# A minibinder and its interface with a bacterial acyltransferase

The starting design is a 63-residue minibinder with two helices and two strands, set against 1-acyl-sn-glycerol-3-phosphate acyltransferase from Gammaproteobacteria.

Target sequence: MTVQLRLPWYRRGLRVAQLLIHTACGLALATTVKLDPTSRLDPARLGQWWAVRLLRILGIQLTCHGSAAQGGRVTVANHVSWLDIFVLLAAEPTRFVSKSEVRDWPVAGWLASALGTFYIRRGKGAAAPLVERLVPHLQQGGVVVIFPEGTTSDGRQVLPFHARLFAAAVESGVAVQPAALRYGATADGHFPAPFIGDDDLLSHLRRLIQVPTLRAELHYCPVITHGGALRREDLARQAQKAIETALGLTPSASKPRRAAAPTDAARRDGTIDALLS

Starting binder: MWKFYSKKKRAFLIFAFFLLILDIKFGQFVNPDDPRGIHFFKDKNGVSHLVTFKEYLELKKKQ

Co-folded model of the target and the binder:
Amino acid sequence: MTVQLRLPWYRRGLRVAQLLIHTACGLALATTVKLDPTSRLDPARLGQWWAVRLLRILGIQLTCHGSAAQGGRVTVANHVSWLDIFVLLAAEPTRFVSKSEVRDWPVAGWLASALGTFYIRRGKGAAAPLVERLVPHLQQGGVVVIFPEGTTSDGRQVLPFHARLFAAAVESGVAVQPAALRYGATADGHFPAPFIGDDDLLSHLRRLIQVPTLRAELHYCPVITHGGALRREDLARQAQKAIETALGLTPSASKPRRAAAPTDAARRDGTIDALLS
Amino acid sequence: MWKFYSKKKRAFLIFAFFLLILDIKFGQFVNPDDPRGIHFFKDKNGVSHLVTFKEYLELKKKQ
Repeated sequence: MTVQLRLPWYRRGLRVAQLLIHTACGLALATTVKLDPTSRLDPARLGQWWAVRLLRILGIQLTCHGSAAQGGRVTVANHVSWLDIFVLLAAEPTRFVSKSEVRDWPVAGWLASALGTFYIRRGKGAAAPLVERLVPHLQQGGVVVIFPEGTTSDGRQVLPFHARLFAAAVESGVAVQPAALRYGATADGHFPAPFIGDDDLLSHLRRLIQVPTLRAELHYCPVITHGGALRREDLARQAQKAIETALGLTPSASKPRRAAAPTDAARRDGTIDALLS
Repeated sequence: MWKFYSKKKRAFLIFAFFLLILDIKFGQFVNPDDPRGIHFFKDKNGVSHLVTFKEYLELKKKQ
């Protein structure tokens, strides 16, 4: 009988109410940004505030190892969950590249468009229009996040990076910063954060609201400074290797299976409660 | 059914409530020293933790 594994129903009800109110706040904020004739609001900073509050409502404890670099750059992250957007946004104001279908989603599309999301269509040649829009943003000192796996994974492996998504970094010459994302397990060893396969948002949210706290780790790796001299395939390879190293994953299955399981040691170092005690 | 009989009144009240909340929360963002702002605390190992303002003040006291 381990009650600390799940929130009581009344606490879950409170969390649902908070999520609904905060979503409405986000929609109102997005509308304000879209209708701002002066362009004085900074959508990325407002998005950061919103993301921080969302993580707090969901009980997500964010820790950052390393720091975001300065200046225009392409942040490259492994992709585990829709939560990745908000973890990265909480850590710094940024814009994202997303597939174009997201633009048409009722709530998510409105929020993403207000944030200034760059959309990419499926198919060959889709990267060129995206690169044309990204390069000015990057050269003006802007930051954009890409998820070059192209889909989400369970976080126990990094899927091969699509080199074509690095084209904007090559053309602009801006640095690439790998960022590794890892979510913790519940006390009974389940991983609620991955959003993979046939998962849908509502069922995933239903699972997440039950979890009292969830650790999220963000590892900012050293930047890859290339000045346009590296091919996109080399950038992709270096970024993937950096992320795998930060996550303690080896390329290919070279280590014994029994040695792969992490211990509880990482849990005791990073919780807010441990720091306050 | 309460939502049927006062639909326009409820919509107005909900909208006004969210505008009030937005104004309060926007103030947090505009002033970074505001207690409701975004705070990261870097621990002795160099790891930054996203914390509330109250937690930030308590952790700063402990050094």

No experiment stands behind these structures or binding outcomes; all are computed predictions.

The binder's second strand lies along a target strand, with backbone hydrogen bonds from Ser48 to target Cys64 and from Leu50 to target Leu62. Binder Val47 and His49 rest on target Thr63. Nearby, binder Phe29 meets target Leu46 and Trp49, Ile38 meets target Gln48 and Val52, and Thr52 meets target Arg56. Each variant is built on the best design so far, the incumbent, and compared with it.

## The paired strand and the binder's first helix

Is the Leu22Met/Leu50Phe variant an improvement over the starting design? No, it is a predicted step backward. Binder Leu22, in the first helix, has no lasting target contact, while Leu50 nestles against target Val52 and Leu62. The variant cannot be placed reliably on the target. A phenyl ring may be too bulky at position 50, but neither replacement is tested alone.

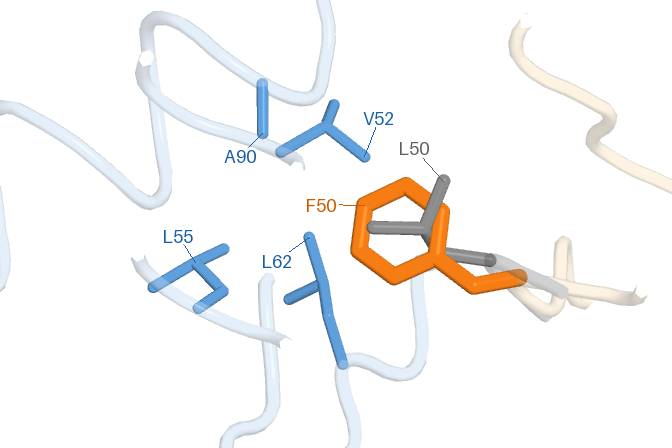
Leu50Phe beside target Val52, Leu55, Leu62 and Ala90, with the old side chain gray, the new one orange and target residues blue. Dashes in these pictures mark polar contacts in a single prediction; some don't hold up in repeat predictions, and the text doesn't count them.

What is the binding consequence of Gln28Arg? Predicted binding is essentially unaltered. Gln28, in the binder's first helix, only grazes target Trp49, so there is probably little to lose. The pose shifts and arginine finds no regular partner. The starting design stays.

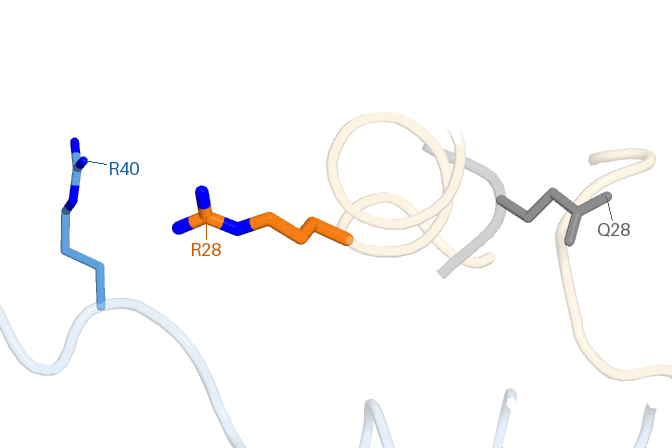
Gln28Arg with target Arg40, the old binder superimposed on the new pose.

Is the binder improved by Leu22Asp/Leu50Tyr? It appears not; predicted binding worsens greatly. Where binder Leu50 sat against target Val52 and Leu62, there is again no trustworthy arrangement to inspect. Both rejected pairs put an aromatic ring here, suggesting that leucine fits better, but both also remove binder Leu22, and the new charge there may add to the harm.

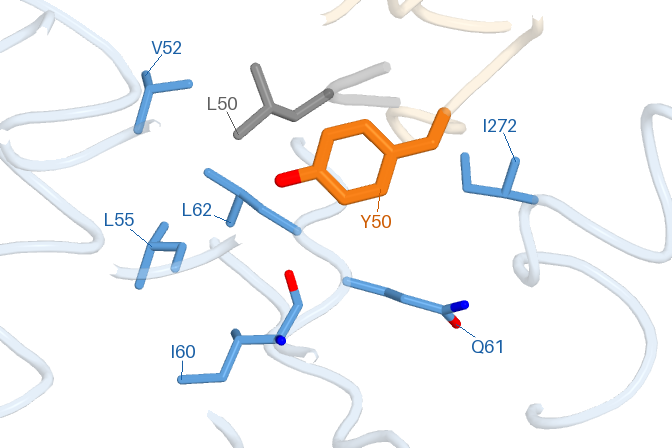
Leu50Tyr among target Val52, Leu55, Ile60, Gln61, Leu62 and Ile272, the variant superimposed on the earlier pose.

In the computational model, does Phe18Leu tighten or loosen the complex? Neither; it holds about as well, although the pose shifts. Neither side chain keeps hold of the target from this first-helix position, which may explain why exchanging one hydrophobic group for another matters little. Phe18 stays.

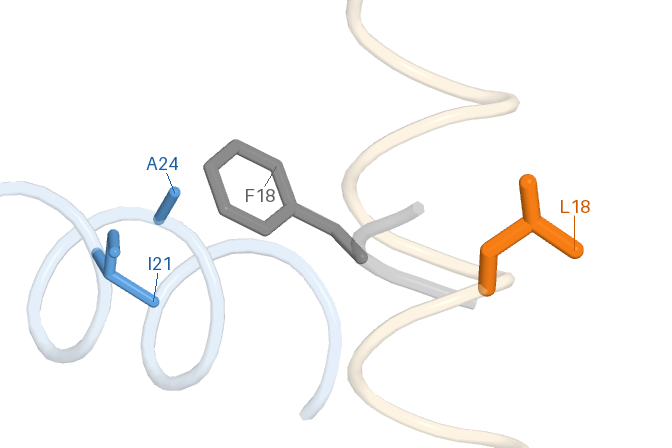
Phe18Leu with target Ile21 and Ala24.

## The two binder helices

Does Glu55Gln improve on the incumbent? Yes, it is a large predicted improvement, and the variant becomes the incumbent. The replacement removes a negative charge from the binder's second helix, yet neither residue has a consistent target contact in this comparison. The gains appear on the first helix, where Lys9 meets target Leu35, Leu19 meets target Ala24, and Leu20 meets target Cys25. This added packing plausibly helps, but the contacts do not explain how glutamine brings it about.

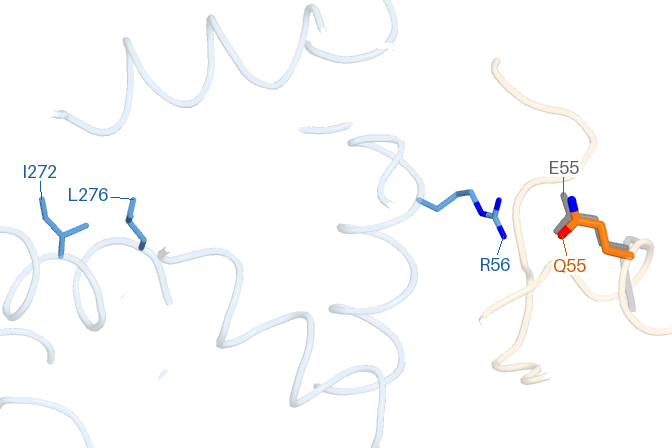
Glu55Gln with target Arg56, Ile272 and Leu276.

What does Lys9Gln/Gln28Arg do to binding? Predicted binding is greatly reduced, and the pair is dropped. Binder Lys9 leans on target Leu35, whereas glutamine does not; position 28 has no steady partner either way. The pose shifts, parting binder Phe12 from target Ala28 and Thr31, and binder Leu13 from target Thr32. Lysine's long hydrocarbon stem may help seat the first helix. However, Gln28Arg was harmless only in an earlier design, so the blame remains uncertain.

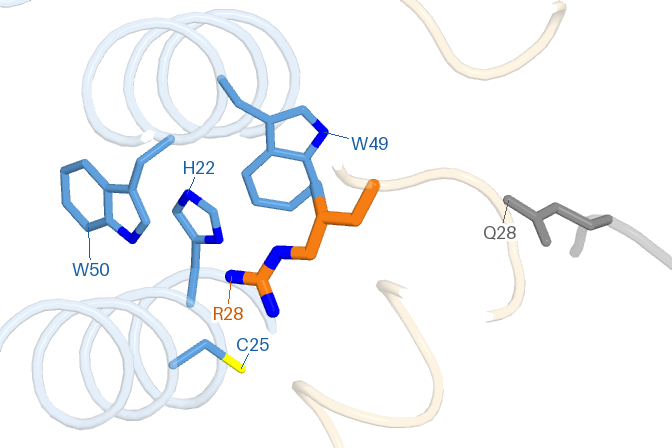
Gln28Arg with target His22, Cys25, Trp49 and Trp50, the old binder superimposed on the new pose.

Is the binder improved by Ala16Trp/Asp23Leu? It appears not; modelled binding is far worse, and the incumbent stands. In the first helix, Ala16 brushes target Ala28 and Thr32. Binder Asp23 lies against target Ile21, His22 and Cys25, hydrogen-bonds to that histidine and forms a salt bridge with target Arg53. Neither new residue maintains a contact. The binder moves, bringing Thr52 onto target Arg56 but losing the packing of its own Lys9 and Phe12. Tryptophan may crowd a close approach, and leucine cannot make side-chain hydrogen bonds; either could be responsible.

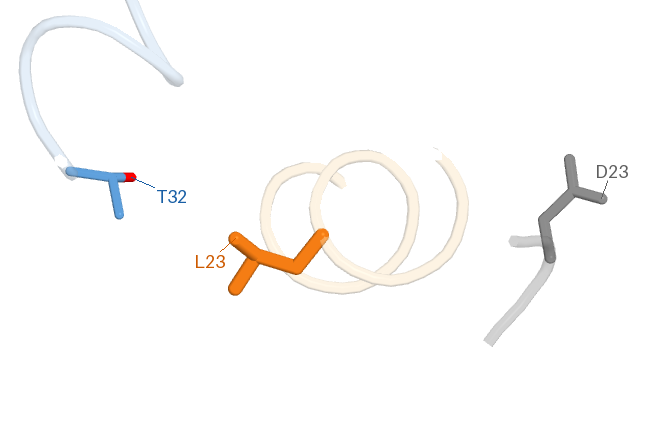
Asp23Leu with target Thr32, the old binder superimposed on the new pose.

## Around target Arg53 and Arg56

In the model, does Pro35Gly tighten or loosen the complex? It tightens it, and Gly35 joins Gln55 in the incumbent. Proline, in the loop after the binder's first helix, rests on target Arg56, while glycine only skims target Arg53 and Arg56. Lighter contact does not itself explain a gain. Perhaps glycine's backbone freedom lets the loop settle more comfortably beside the arginines.

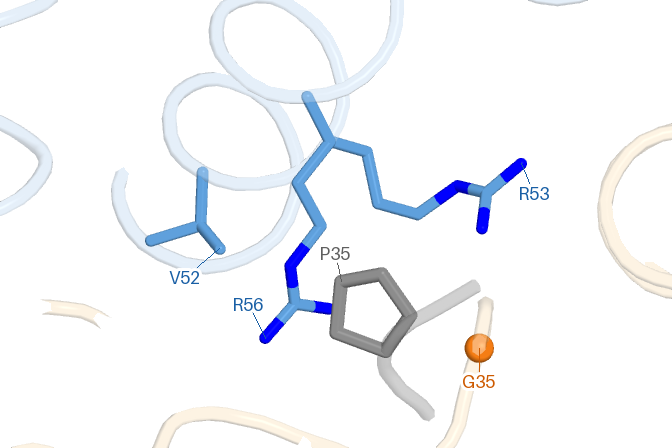
Pro35Gly with target Val52, Arg53 and Arg56.

Is Gly27Ser an improvement over the incumbent? No, it is predicted to be on par and is not kept. Glycine in the first helix lightly touches target Gln18 and Arg53. Serine hydrogen-bonds to that arginine, but binder Asp23 loses its salt bridge and backbone hydrogen bond to the same residue. The new bond seems merely to substitute for the old ones.

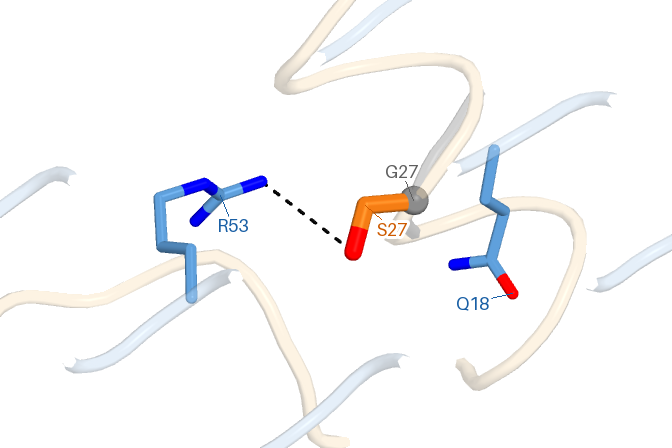
Gly27Ser with target Gln18 and Arg53.

What follows for binding from Arg36Pro/Phe40Trp? Predicted binding is enhanced, and both replacements enter the incumbent. In the binder's loop, Arg36 has no settled partner, whereas Pro36 makes a backbone hydrogen bond to target Trp49. On the first strand, Phe40 touches target Leu62, and the larger tryptophan also reaches target Cys64. Proline may steady the loop while the indole ring covers more surface, but their contributions cannot be separated.

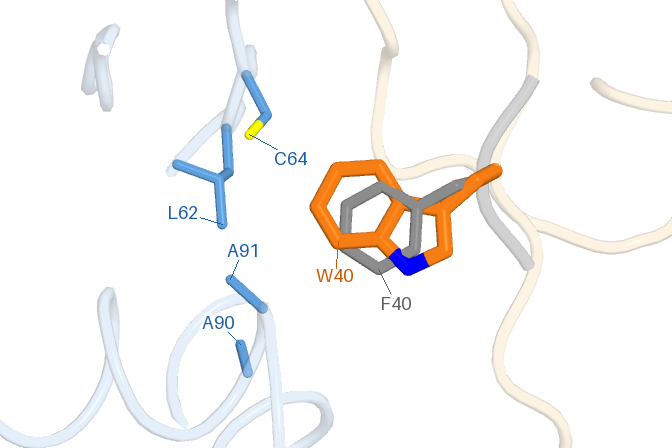
Phe40Trp with target Leu62, Cys64, Ala90 and Ala91.

Is the binder improved by Asp23Asn? It appears not; predicted binding hardly changes, and Asp23 stays. Asparagine gives up the salt bridge but hydrogen-bonds to target His22 and Arg53 and still lies against target Ile21 and Cys25. Elsewhere, binder Met1 leaves target Thr38 and binder Ile24 leaves target Trp49. Hydrogen bonding may matter more than charge at position 23.

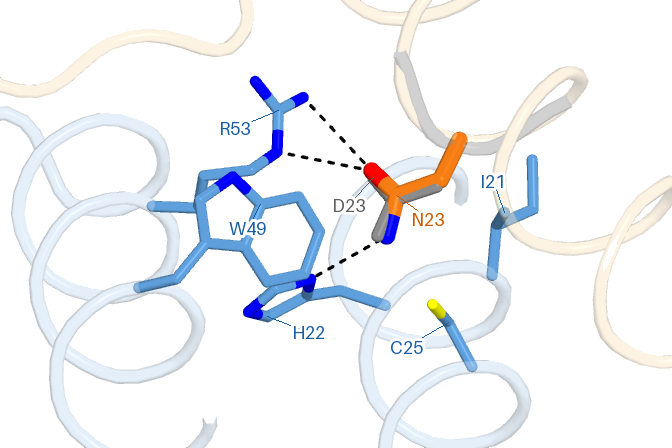
Asp23Asn with target Ile21, His22, Cys25, Trp49 and Arg53.

## Toward the ends of the binder's first helix

Does Leu13Lys tighten or loosen the modelled complex? Neither, so Leu13 remains. Lysine preserves leucine's contact with target Thr32 and adds a salt bridge to target Asp36, while binder Ala16 settles onto target Ala28. However, binder Met1 and Tyr5 lose target Thr38 and Pro37, respectively, which may cancel the gains.

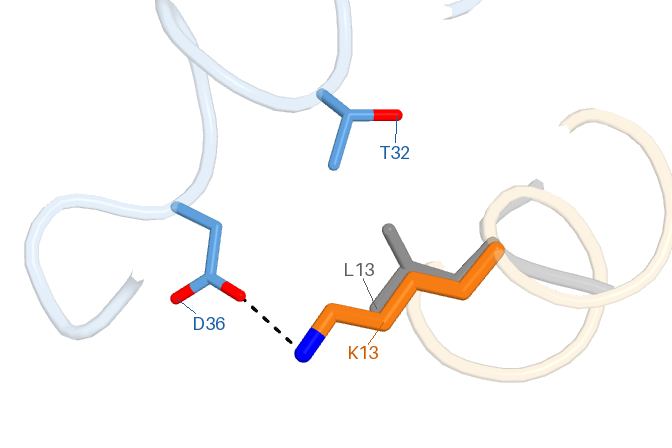
Leu13Lys with target Thr32 and Asp36.

Does Val30Phe improve on the incumbent? No, it is a step backward in predicted binding and is discarded. Binder Val30 touches target Leu14 and Gln18, but phenylalanine keeps only the leucine contact. Although binder Trp40 gains target Ala91, compact valine probably fits this helical surface better than a large ring.

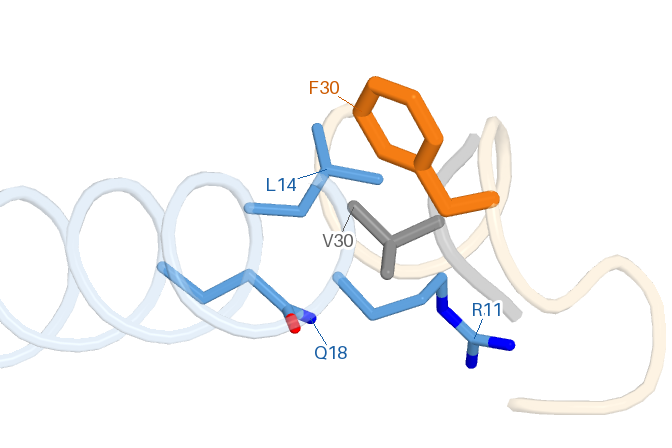
Val30Phe with target Arg11, Leu14 and Gln18.

## The edge of the target strand

How does Ser48His affect binding? Predicted binding is about the same, so serine stays. Both residues join the binder's second strand to target Cys64 through a hydrogen bond between backbones, which probably explains the tolerance. Binder Trp40 again reaches target Ala91 without evident benefit.

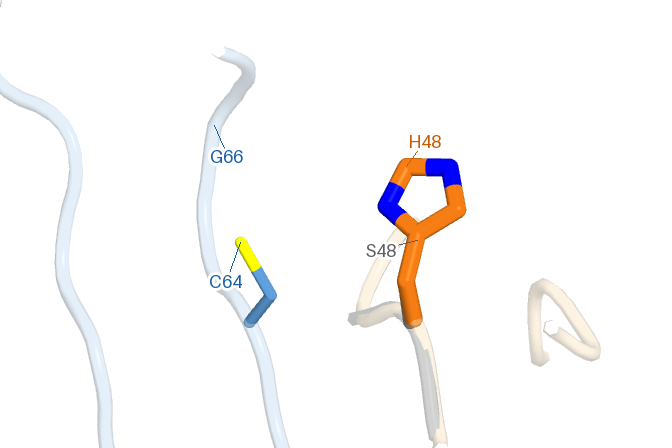
Ser48His with target Cys64 and Gly66.

Is the binder improved by Val47Asn? It appears not; computed binding stays level, and valine is retained. On the second strand, valine rests against target Thr63 and His65. Asparagine loses the threonine contact but keeps the histidine and hydrogen-bonds to it. Binder His49 gains a hydrogen bond to target Thr63, and binder Trp40 touches target Ala91. The new polar bonds may only repay the lost packing and the cost of shedding water.

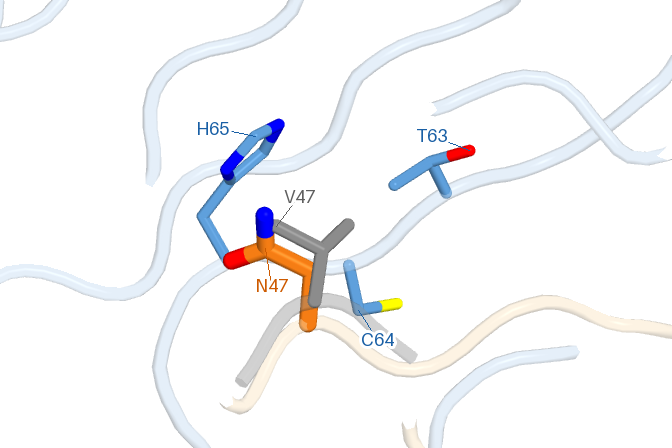
Val47Asn with target Thr63, Cys64 and His65.

## The whole interface

The best design overall carries Pro35Gly/Arg36Pro/Phe40Trp/Glu55Gln. It is predicted to bind far better than the start, with a confidently modelled interface.

Final binder: MWKFYSKKKRAFLIFAFFLLILDIKFGQFVNPDDGPGIHWFKDKNGVSHLVTFKQYLELKKKQ

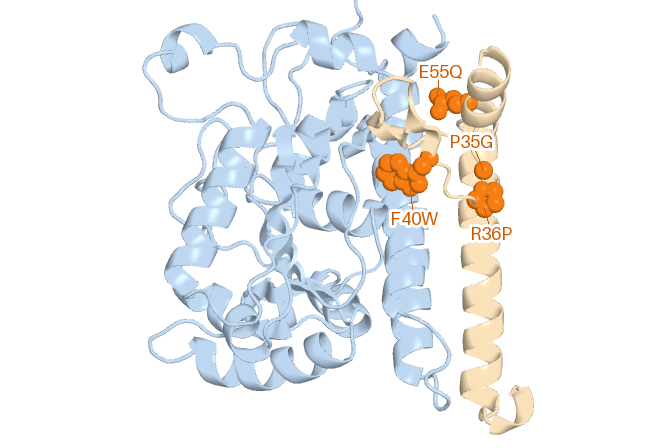
The final complex, with the target pale blue, the binder pale orange and side chains that differ from the start as orange spheres.

The predictions favor a binder whose first helix lays a largely hydrophobic face along the target from Leu14 to Leu35, using binder Phe12, Leu19, Leu20, Leu22, Phe26, a compact Val30 and the stem of Lys9. Within that face, position 23 suits a small hydrogen-bonding side chain, aspartate or asparagine, facing target His22 and Arg53. The favored loop has Gly35 and Pro36, with backbone bonds to target Arg56 and Trp49, while binder Asp34 pairs with target Arg53 and Arg56.

At the target strand, the predictions favor backbone pairing through binder positions 48 and 50, leucine at 50, and tryptophan at 40, tested only alongside Pro36. In the second helix they prefer neutral glutamine to glutamate at 55, which finally rests on target Ile272. They argue against phenylalanine at 30 and, less certainly because the replacements came in pairs, against aromatics at 50, bulk at 16, leucine at 23 and the loss of Lys9 or Leu22. Extra polar bonds from binder positions 13, 27 and 47 bring no predicted gain, perhaps because each costs contacts already in place.